Designing a minibinder against a blue copper domain protein

The surface the binder covers is a patchwork of loops, short helical stretches and bits of strand, mixing hydrophobic side chains with several acidic ones. It belongs to a blue (type 1) copper domain-containing protein from Pseudomonadota.

Target sequence: MRFNRSIALALALAASSPLAIAAEGHGHAHHGGSTIGQPGTAAEASRTVEVTLNDMYFEPESIAVKAGETVRFVVKNEGALLHEFNIGTAAMHEKHQSRMQLMMDHGMLTPTGINHEMANMDHSSMPGMEGLGHQEPNSVLVAPGETSEMVWTFSGDAQLEFACNVPGHYAAGMAGEIRLD

The starting binder has 70 residues and meets the target with two helices: MSPEQKERMKKILEELAEVVREVNAAFAAIKANGDPLELRIAVANYYRDQIIKLFKQGKEVREEAKRDAQ

The two are predicted to dock like this:
Amino acid sequence: MRFNRSIALALALAASSPLAIAAEGHGHAHHGGSTIGQPGTAAEASRTVEVTLNDMYFEPESIAVKAGETVRFVVKNEGALLHEFNIGTAAMHEKHQSRMQLMMDHGMLTPTGINHEMANMDHSSMPGMEGLGHQEPNSVLVAPGETSEMVWTFSGDAQLEFACNVPGHYAAGMAGEIRLD
Amino acid sequence: MSPEQKERMKKILEELAEVVREVNAAFAAIKANGDPLELRIAVANYYRDQIIKLFKQGKEVREEAKRDAQ
């Protein structure tokens, strides 16, 4: 298939090309959620899971969840490199790696941190830059020594993993299992 | 982890610390010299490759230690 090289044409073919969406109906969209779940609030959370980002791996490397469960993740980067905690399917992680490389190419990220001056610039007027670098509720980007929080409600409909999609990190094995109990 | 595996991991972490220092110095220099896009891309990709190599070495040590513990 050539839809990954013909992104502009993919808008015209989205209804016919995304097989996962076609398998779920007519480009199905959930009101307030998706097949990976939706953001939640701390008040809804059944528990808190502490996640440590190390320079070579996550701790823990596997997290068990239940369908419909809301989990509060407290994510601390104890390494010297920039890391991410991102919840998604393997396909979503692959796509996000390209987005992260674009951020790095435009000076928003380095291998060791976030360039807040570049990240605070308005990129919305540039083609392909809309929404880049923020507002993804299924992930947090955590600089060395920092702690971040993410609250997620799991739908139970997709096969998920958590991963760091900073360029090169996922391919080197920085991913963990989400088990649906 | 065996004493040999601990020493291998220590060397990997020392190399990573050197790479981190180099990354920070390189991007500071790029920023100070007009922040040219082509140079940013080349340097970012170079250090990404160096970091991936170290990650793979560290993963091999950890996987070896898991097999030895079973």
């Amino acid at each position: 298939m050539r839809f990954n090289r013909s992104i502009a044409l993919a808008l015209a073919l989205a209804a016919s090309s995304p097989l996962a969406i076609a398998a779920e109906g007519h480009g199905h969209a959930h009101h307030g959620g998706s097949t990976i779940g939706q953001p939640g609030t701390a008040a809804e959370a059944s528990r808190t899971v502490e996640v440590t980002l190390n320079d070579m791996y996550f701790e823990p490397e596997s997290i068990a969840v239940k369908a419909g469960e809301t989990v509060r993740f407290v994510v601390k980067n104890e390494g010297a490199l920039l890391h991410e905690f991102n919840i998604g399917t393997a396909a979503m992680h692959e796509k996000h790696q390209s987005r992260m490389q674009l951020m790095m190419d435009h000076g928003m990220l380095t291998p060791t941190g976030i360039n807040h001056e570049m990240a605070n610039m308005d990129h919305s007027s540039m083609p392909g830059m809309e929404g880049l670098g923020h507002q993804e509720p299924n992930s947090v980007l955590v600089a060395p020594g920092e702690t971040s929080e993410m609250v997620w409600t799991f739908s139970g409909d997709a096969q998920l993993e958590f991963a760091c999609n900073v360029p090169g990190h996922y391919a080197a094995g920085m991913a963990g299992e989400i088990r649906l109990d | 982890m065996s004493p040999e595996q601990k020493e291998r991991m220590k060397k990997i972490l020392e190399e990573l610390a050197e790479v981190v220092r180099e990354v920070n110095a390189a991007f500071a220099a790029i920023k100070a010299n007009g922040d040219p896009l082509e140079l940013r891309i080349a340097v970012a990709n170079y250090y990404r490759d160096q970091i991936i190599k170290l990650f793979k070495q560290g993963k091999e040590v950890r996987e070896e230690a898991k097999r030895d513990a079973q």

All structures and changes in binding here are computed predictions, with nothing measured in a lab. Each candidate makes swaps in the parent, the best binder so far, and is compared with it.

1. What does Leu13→Val + Leu16→Lys + Arg48→Glu do? Predicted binding is much weaker, and the binder has no reliable placement. On the parent's first helix, Leu13 grazes the target's Met56 and Leu16 lies against its Asp55 and Leu81. On the second, Arg48 hydrogen-bonds to target Gln101 and touches Pro167. Putting charge beside a leucine or reversing the arginine's charge could each be costly.

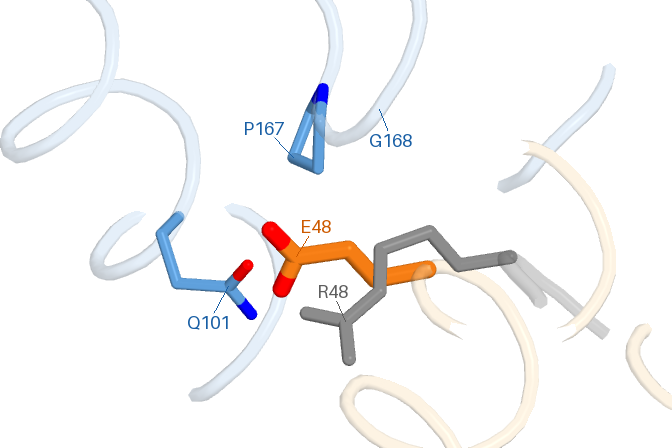
Arg48→Glu near Gln101, Pro167 and Gly168, with the old side chain gray, the new one orange and target residues blue. Each close-up shows one of several predicted models, with close polar atoms joined by dashes; some don't hold up in repeat predictions, and the text doesn't count them.

2. How does Val23→Arg + Lys31→Ile + Arg62→Leu fare? Predicted binding weakens sharply, leaving the pose uncertain. Val23 ordinarily rests on the target's Pro111 and Thr112, probably tight quarters for arginine. Lys31 and Arg62 form salt bridges with target Glu117 and Glu61, respectively, which their hydrocarbon replacements cannot do.

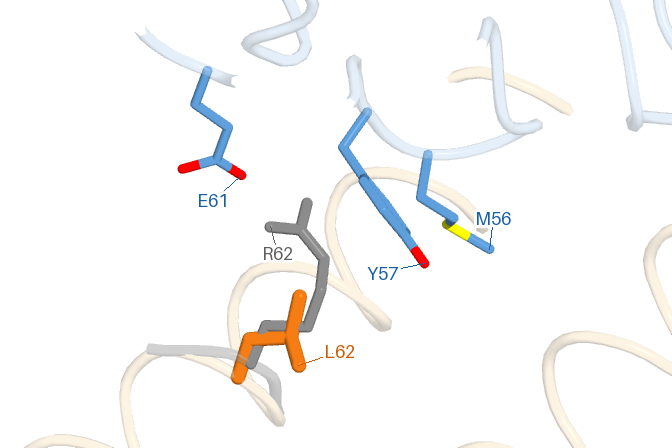
Arg62→Leu, overlaid on the parent's pose, with target Met56, Tyr57 and Glu61.

3. What comes of Asn24→Thr + Lys59→Ala? Predicted binding is about unchanged, so the parent stays. The pose shifts, and position 24 loses its hydrogen bond to the target's Thr112. Position 59, on the second helix, only brushes target Ala172 with either side chain. Neither original residue seems essential here.

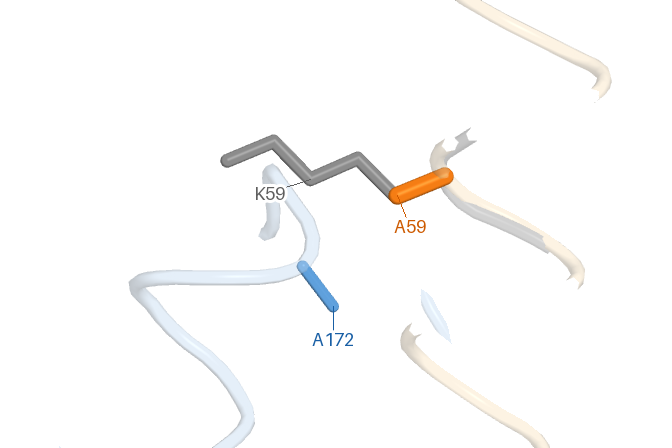
Lys59→Ala beside target Ala172, with the parent overlaid on the new pose.

4. What about Val23→Leu + Phe55→Gln? Binding is predicted to be weaker, with no dependable pose. The parent's Phe55, on the second helix, nestles among the target's Asp55, Met56, Leu81, His169 and Ala172. Polar glutamine may suit that largely nonpolar patch poorly, though a bulkier residue against target Pro111 could also contribute.

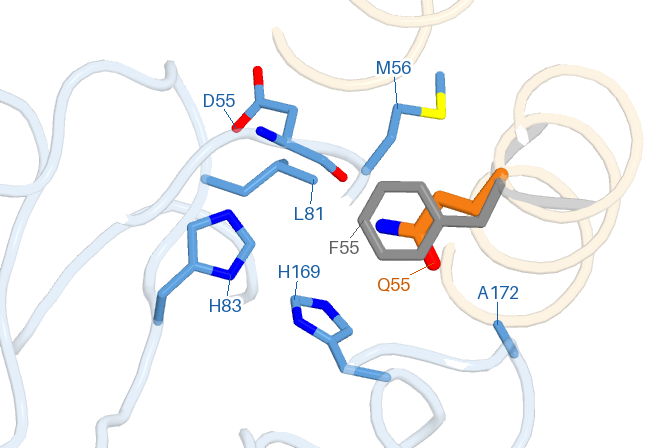
Phe55→Gln, overlaid on the parent's pose, amid target Met56, Leu81, His169 and Ala172.

5. And Ile12→Val + Phe55→Gln? This pair also gives weaker predicted binding and an unsettled pose. Ile12, on the first helix, hardly reaches the target's Met56, so suspicion falls on the glutamine shared with candidate 4.

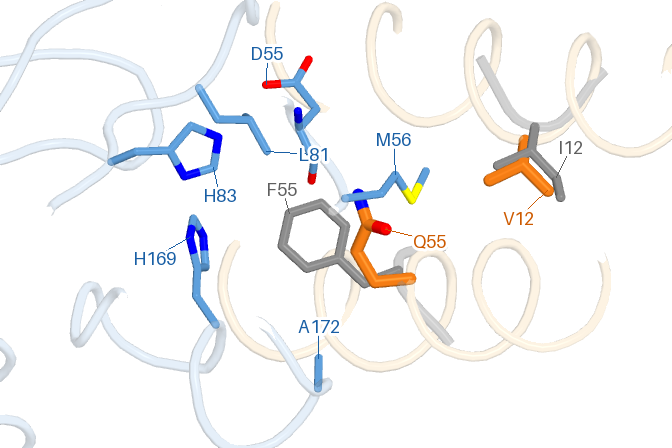
Phe55→Gln from the candidate with Ile12→Val, overlaid on the parent's pose near target Met56, Leu81 and His169.

6. What does Phe55→Val do alone? It weakens predicted binding, and no trustworthy pose emerges. Valine is hydrophobic but short and branched, so greasiness alone apparently cannot replace the ring's fit between the target's Met56, Leu81 and His169.

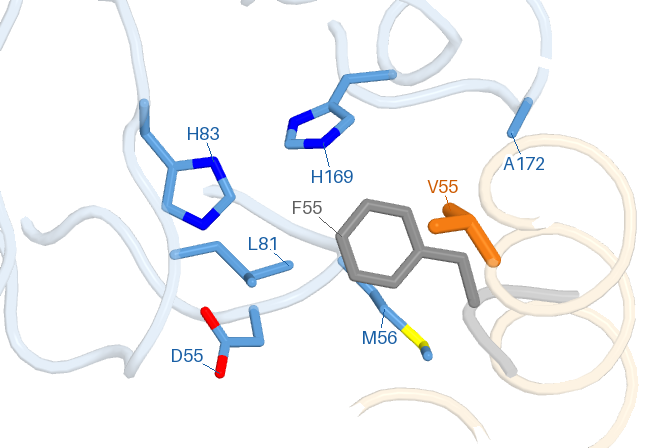
Phe55→Val among target Asp55, Met56, Leu81, His83, His169 and Ala172.

7. Where does Ile41→His + Arg48→Asp lead? To weaker predicted binding, without a clear placement. Ile41, on the second helix, leans on the target's Asp105 in the parent. Aspartate at 48 lacks arginine's reach toward target Gln101 and Pro167, but the two swaps cannot be separated.

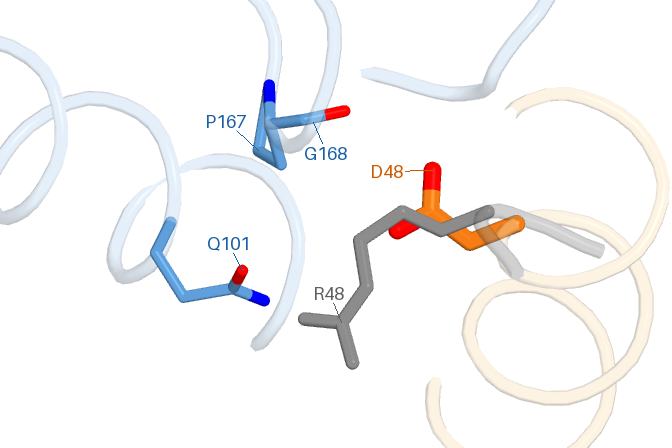
Arg48→Asp with target Gln101, Pro167 and Gly168.

8. What happens with Phe55→Ser + Lys66→Arg? Predicted binding is much stronger, and this becomes the parent. Ser55 retains only the contact with target Met56, while Arg66, late in the second helix, keeps the salt bridge to target Glu61. The binder shifts, bringing its Val20 onto the target's Pro111 and its Tyr47 onto Met104 and Pro111. A very small residue at 55 may permit this new seating, although arginine's share is unknown.

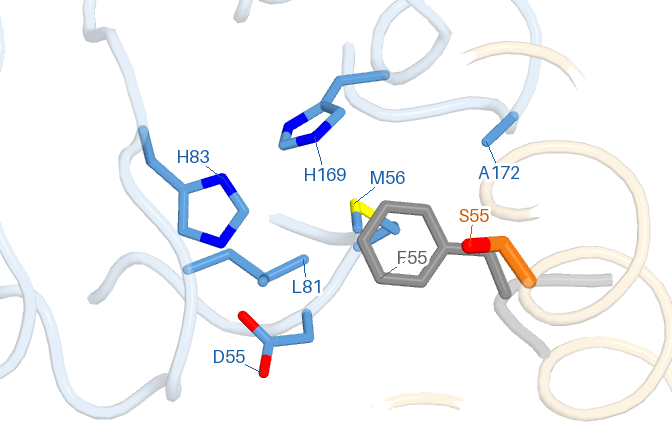
Phe55→Ser with target Met56, Leu81, His169 and Ala172.

9. How does Ile41→Asp + Arg62→Ile compare? Its predicted binding is far weaker. Asp41 puts a negative charge beside the target's Asp105, a likely repulsion. Ile62 loses arginine's contact with target Tyr57, and as the pose moves, the binder's Arg66 parts from target Glu61.

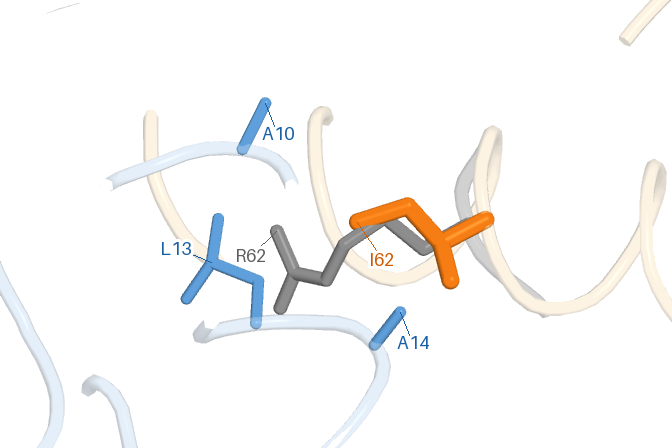
Arg62→Ile, with the parent overlaid on the new pose, near target Ala10, Leu13 and Ala14.

10. What follows from Arg62→Lys? Predicted binding strengthens, and the swap is carried forward. Local contacts do not explain why: lysine holds no steady contact where arginine touched target Tyr57, and the binder's Arg66 loses its salt bridge. The benefit may lie along the first helix, where Val20 gains target Leu81, Asn24 hydrogen-bonds to target Thr112 and Phe27 meets target Thr110.

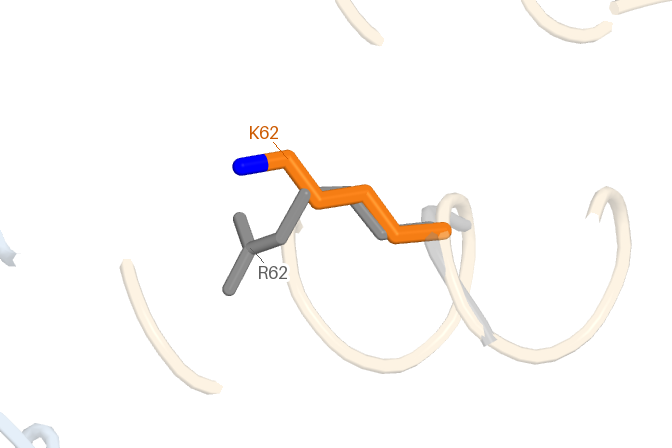
Arg62→Lys, with the parent overlaid on the new pose and no target residue close enough to draw.

11. What is the effect of Asn45→Tyr + Tyr47→Leu + Arg48→Val? Predicted binding drops steeply, and the pose becomes unreliable. In the parent, Asn45 and Arg48 both hydrogen-bond to the target's Gln101, while Tyr47 covers its Met104 and Pro111 and hydrogen-bonds to its His169. Leucine and valine side chains cannot make such bonds, so the middle of the second helix probably loses several anchors together.

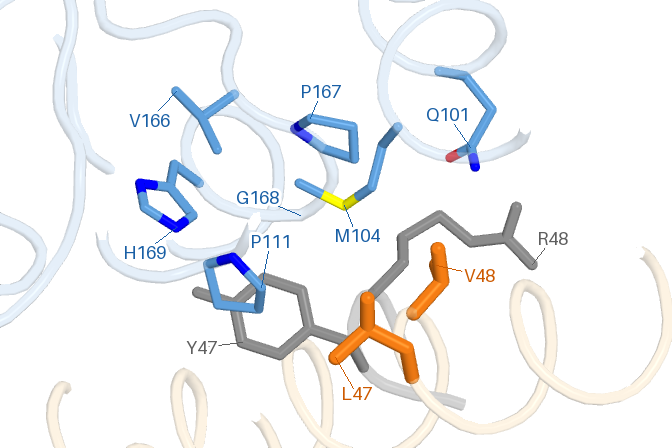
Tyr47→Leu + Arg48→Val near target Gln101, Met104, Pro111, Pro167 and His169.

12. What does Ser55→Phe do on this parent? Predicted binding is much weaker. Where serine touches just the target's Ala172, the ring also reaches Met56, Leu81 and His169. Yet the pose shifts, pulling the binder's Val20 off target Pro111, Phe27 off target Met104 and Arg40 off target Asp105. Filling one patch seems to cost a better fit elsewhere.

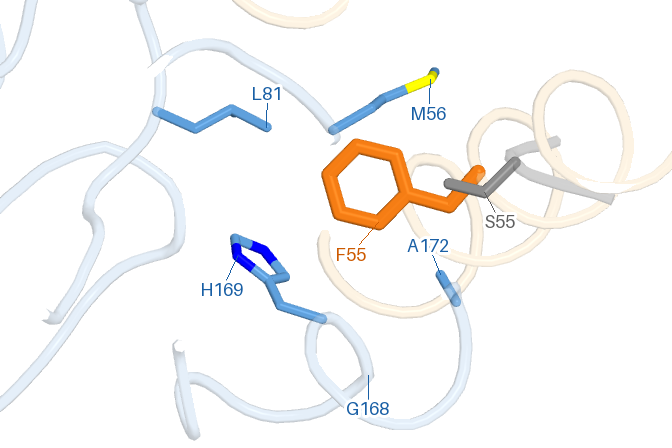
Ser55→Phe among target Met56, Leu81, Gly168, His169 and Ala172.

13. How about Ala29→Leu + Ala44→Glu? The result is far weaker predicted binding and no credible pose. Ala29, on the first helix, has no steady target contact, whereas Ala44, on the second, sits against the target's Met104. Glutamate is the likelier problem, bringing bulk and negative charge close to target Asp105.

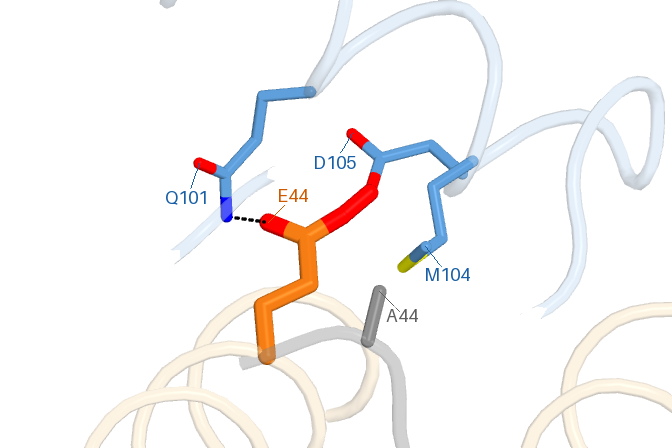
Ala44→Glu beside target Gln101, Met104 and Asp105.

14. What does Glu22→Gln + Ala44→Ser + Ser55→Phe give? Predicted binding is much weaker than the parent's. Position 22 stays clear of the target, and Ser44 only skims the target's Met104, which alanine pressed against. Phe55 fills its patch, but the binder again shifts, its Val20 and Phe27 leaving target Pro111 and Met104. The resemblance to candidate 12 suggests the ring is largely responsible.

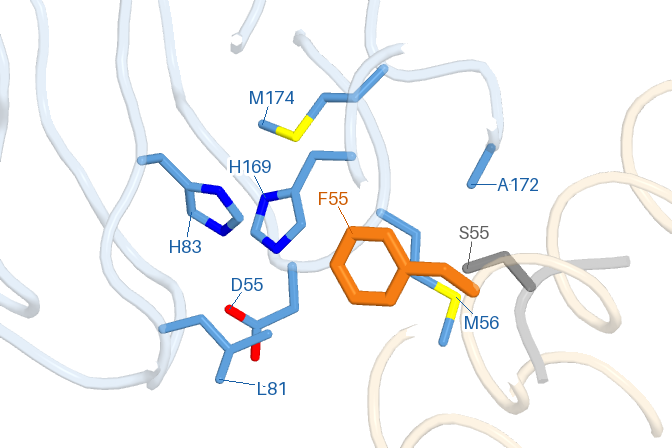
Ser55→Phe with target Asp55, Met56, Leu81, His83, His169 and Ala172.

15. What results from Leu37→His + Arg48→Trp? Predicted binding falls a long way, with the placement in doubt. The parent's Leu37, early in the second helix, contacts the target's His106, and Arg48 lies along its Pro167 and Gly168. A rigid tryptophan may fit that loop poorly, though the histidine could share the blame.

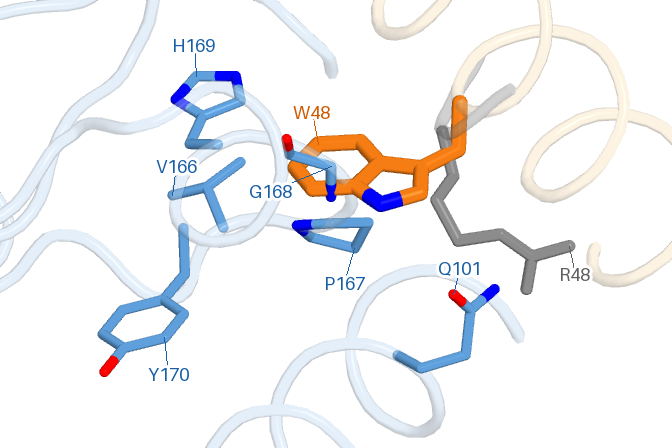
Arg48→Trp, overlaid on the parent's pose, near target Gln101, Pro167, Gly168 and His169.

16. How does Ile41→Val + Ile51→Thr + Ser55→Phe turn out? Predicted binding is stronger, and all three swaps are kept. Val41 still touches the target's Asp105. Ile51 lay against target Met56, Gly168 and His169; Thr51 stays on His169 and hydrogen-bonds to the backbone of Pro167. Phe55 refills its patch, and the binder's Met9, Ile12 and Leu13 close around target Met56, although Asn24 and Arg48 lose their hydrogen bonds. Only positions 41 and 51 differ from candidate 12, so one or both apparently make the ring acceptable, perhaps because threonine leaves more room a helical turn away.

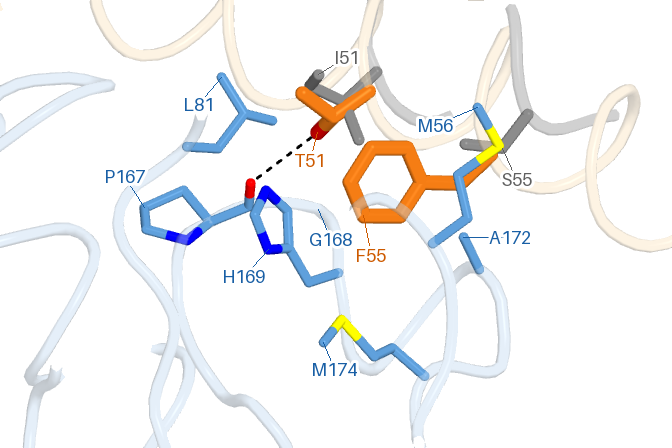
Ile51→Thr + Ser55→Phe with target Met56, Leu81, Pro167, His169 and Ala172.

Candidate 16 is the best design overall, with a confidently modelled interface and much stronger predicted binding than the start. Its net changes are Ile41→Val + Ile51→Thr + Arg62→Lys + Lys66→Arg.

Final sequence: MSPEQKERMKKILEELAEVVREVNAAFAAIKANGDPLELRVAVANYYRDQTIKLFKQGKEVKEEARRDAQ

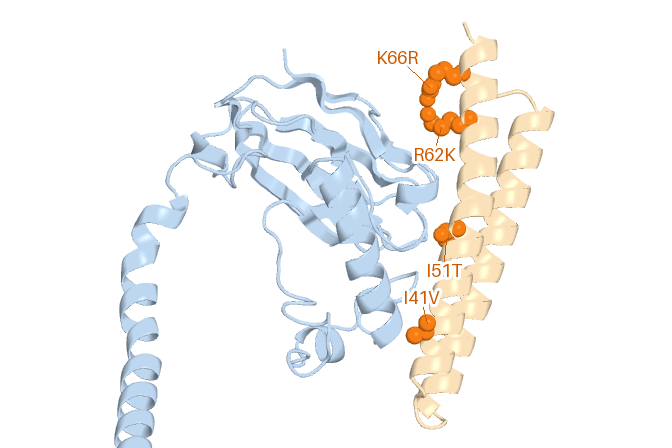
The final complex, with the target pale blue, the binder pale orange and side chains that differ from the start as orange spheres.

What does this target want from a binder? The predictions favor hydrophobic side chains along the first helix: Met9, Ile12 and Leu13 around the target's Met56, Leu16 and Val20 on its Leu81, and Val20, Val23 and Phe27 on its Pro111. On the second helix they favor small Ala44 and aromatic Tyr47 over target Met104, uncharged Val41 beside target Asp105, Asn45 bonding to target Gln101, and Arg48 and Thr51 along the target's Pro167 loop. Lys62 and Arg66 both pair with target Glu61 in the final model. Position 55 depends on context, with serine preferred while 41 and 51 are isoleucines and phenylalanine working alongside Val41 and Thr51.

The predictions argue against valine or glutamine at binder position 55, acids at 41 or 44, hydrocarbon side chains at 62, and replacing Arg48, though most of that evidence comes from combined swaps. Throughout, they seem to reward the seating of both helices more than extra contacts at any one residue.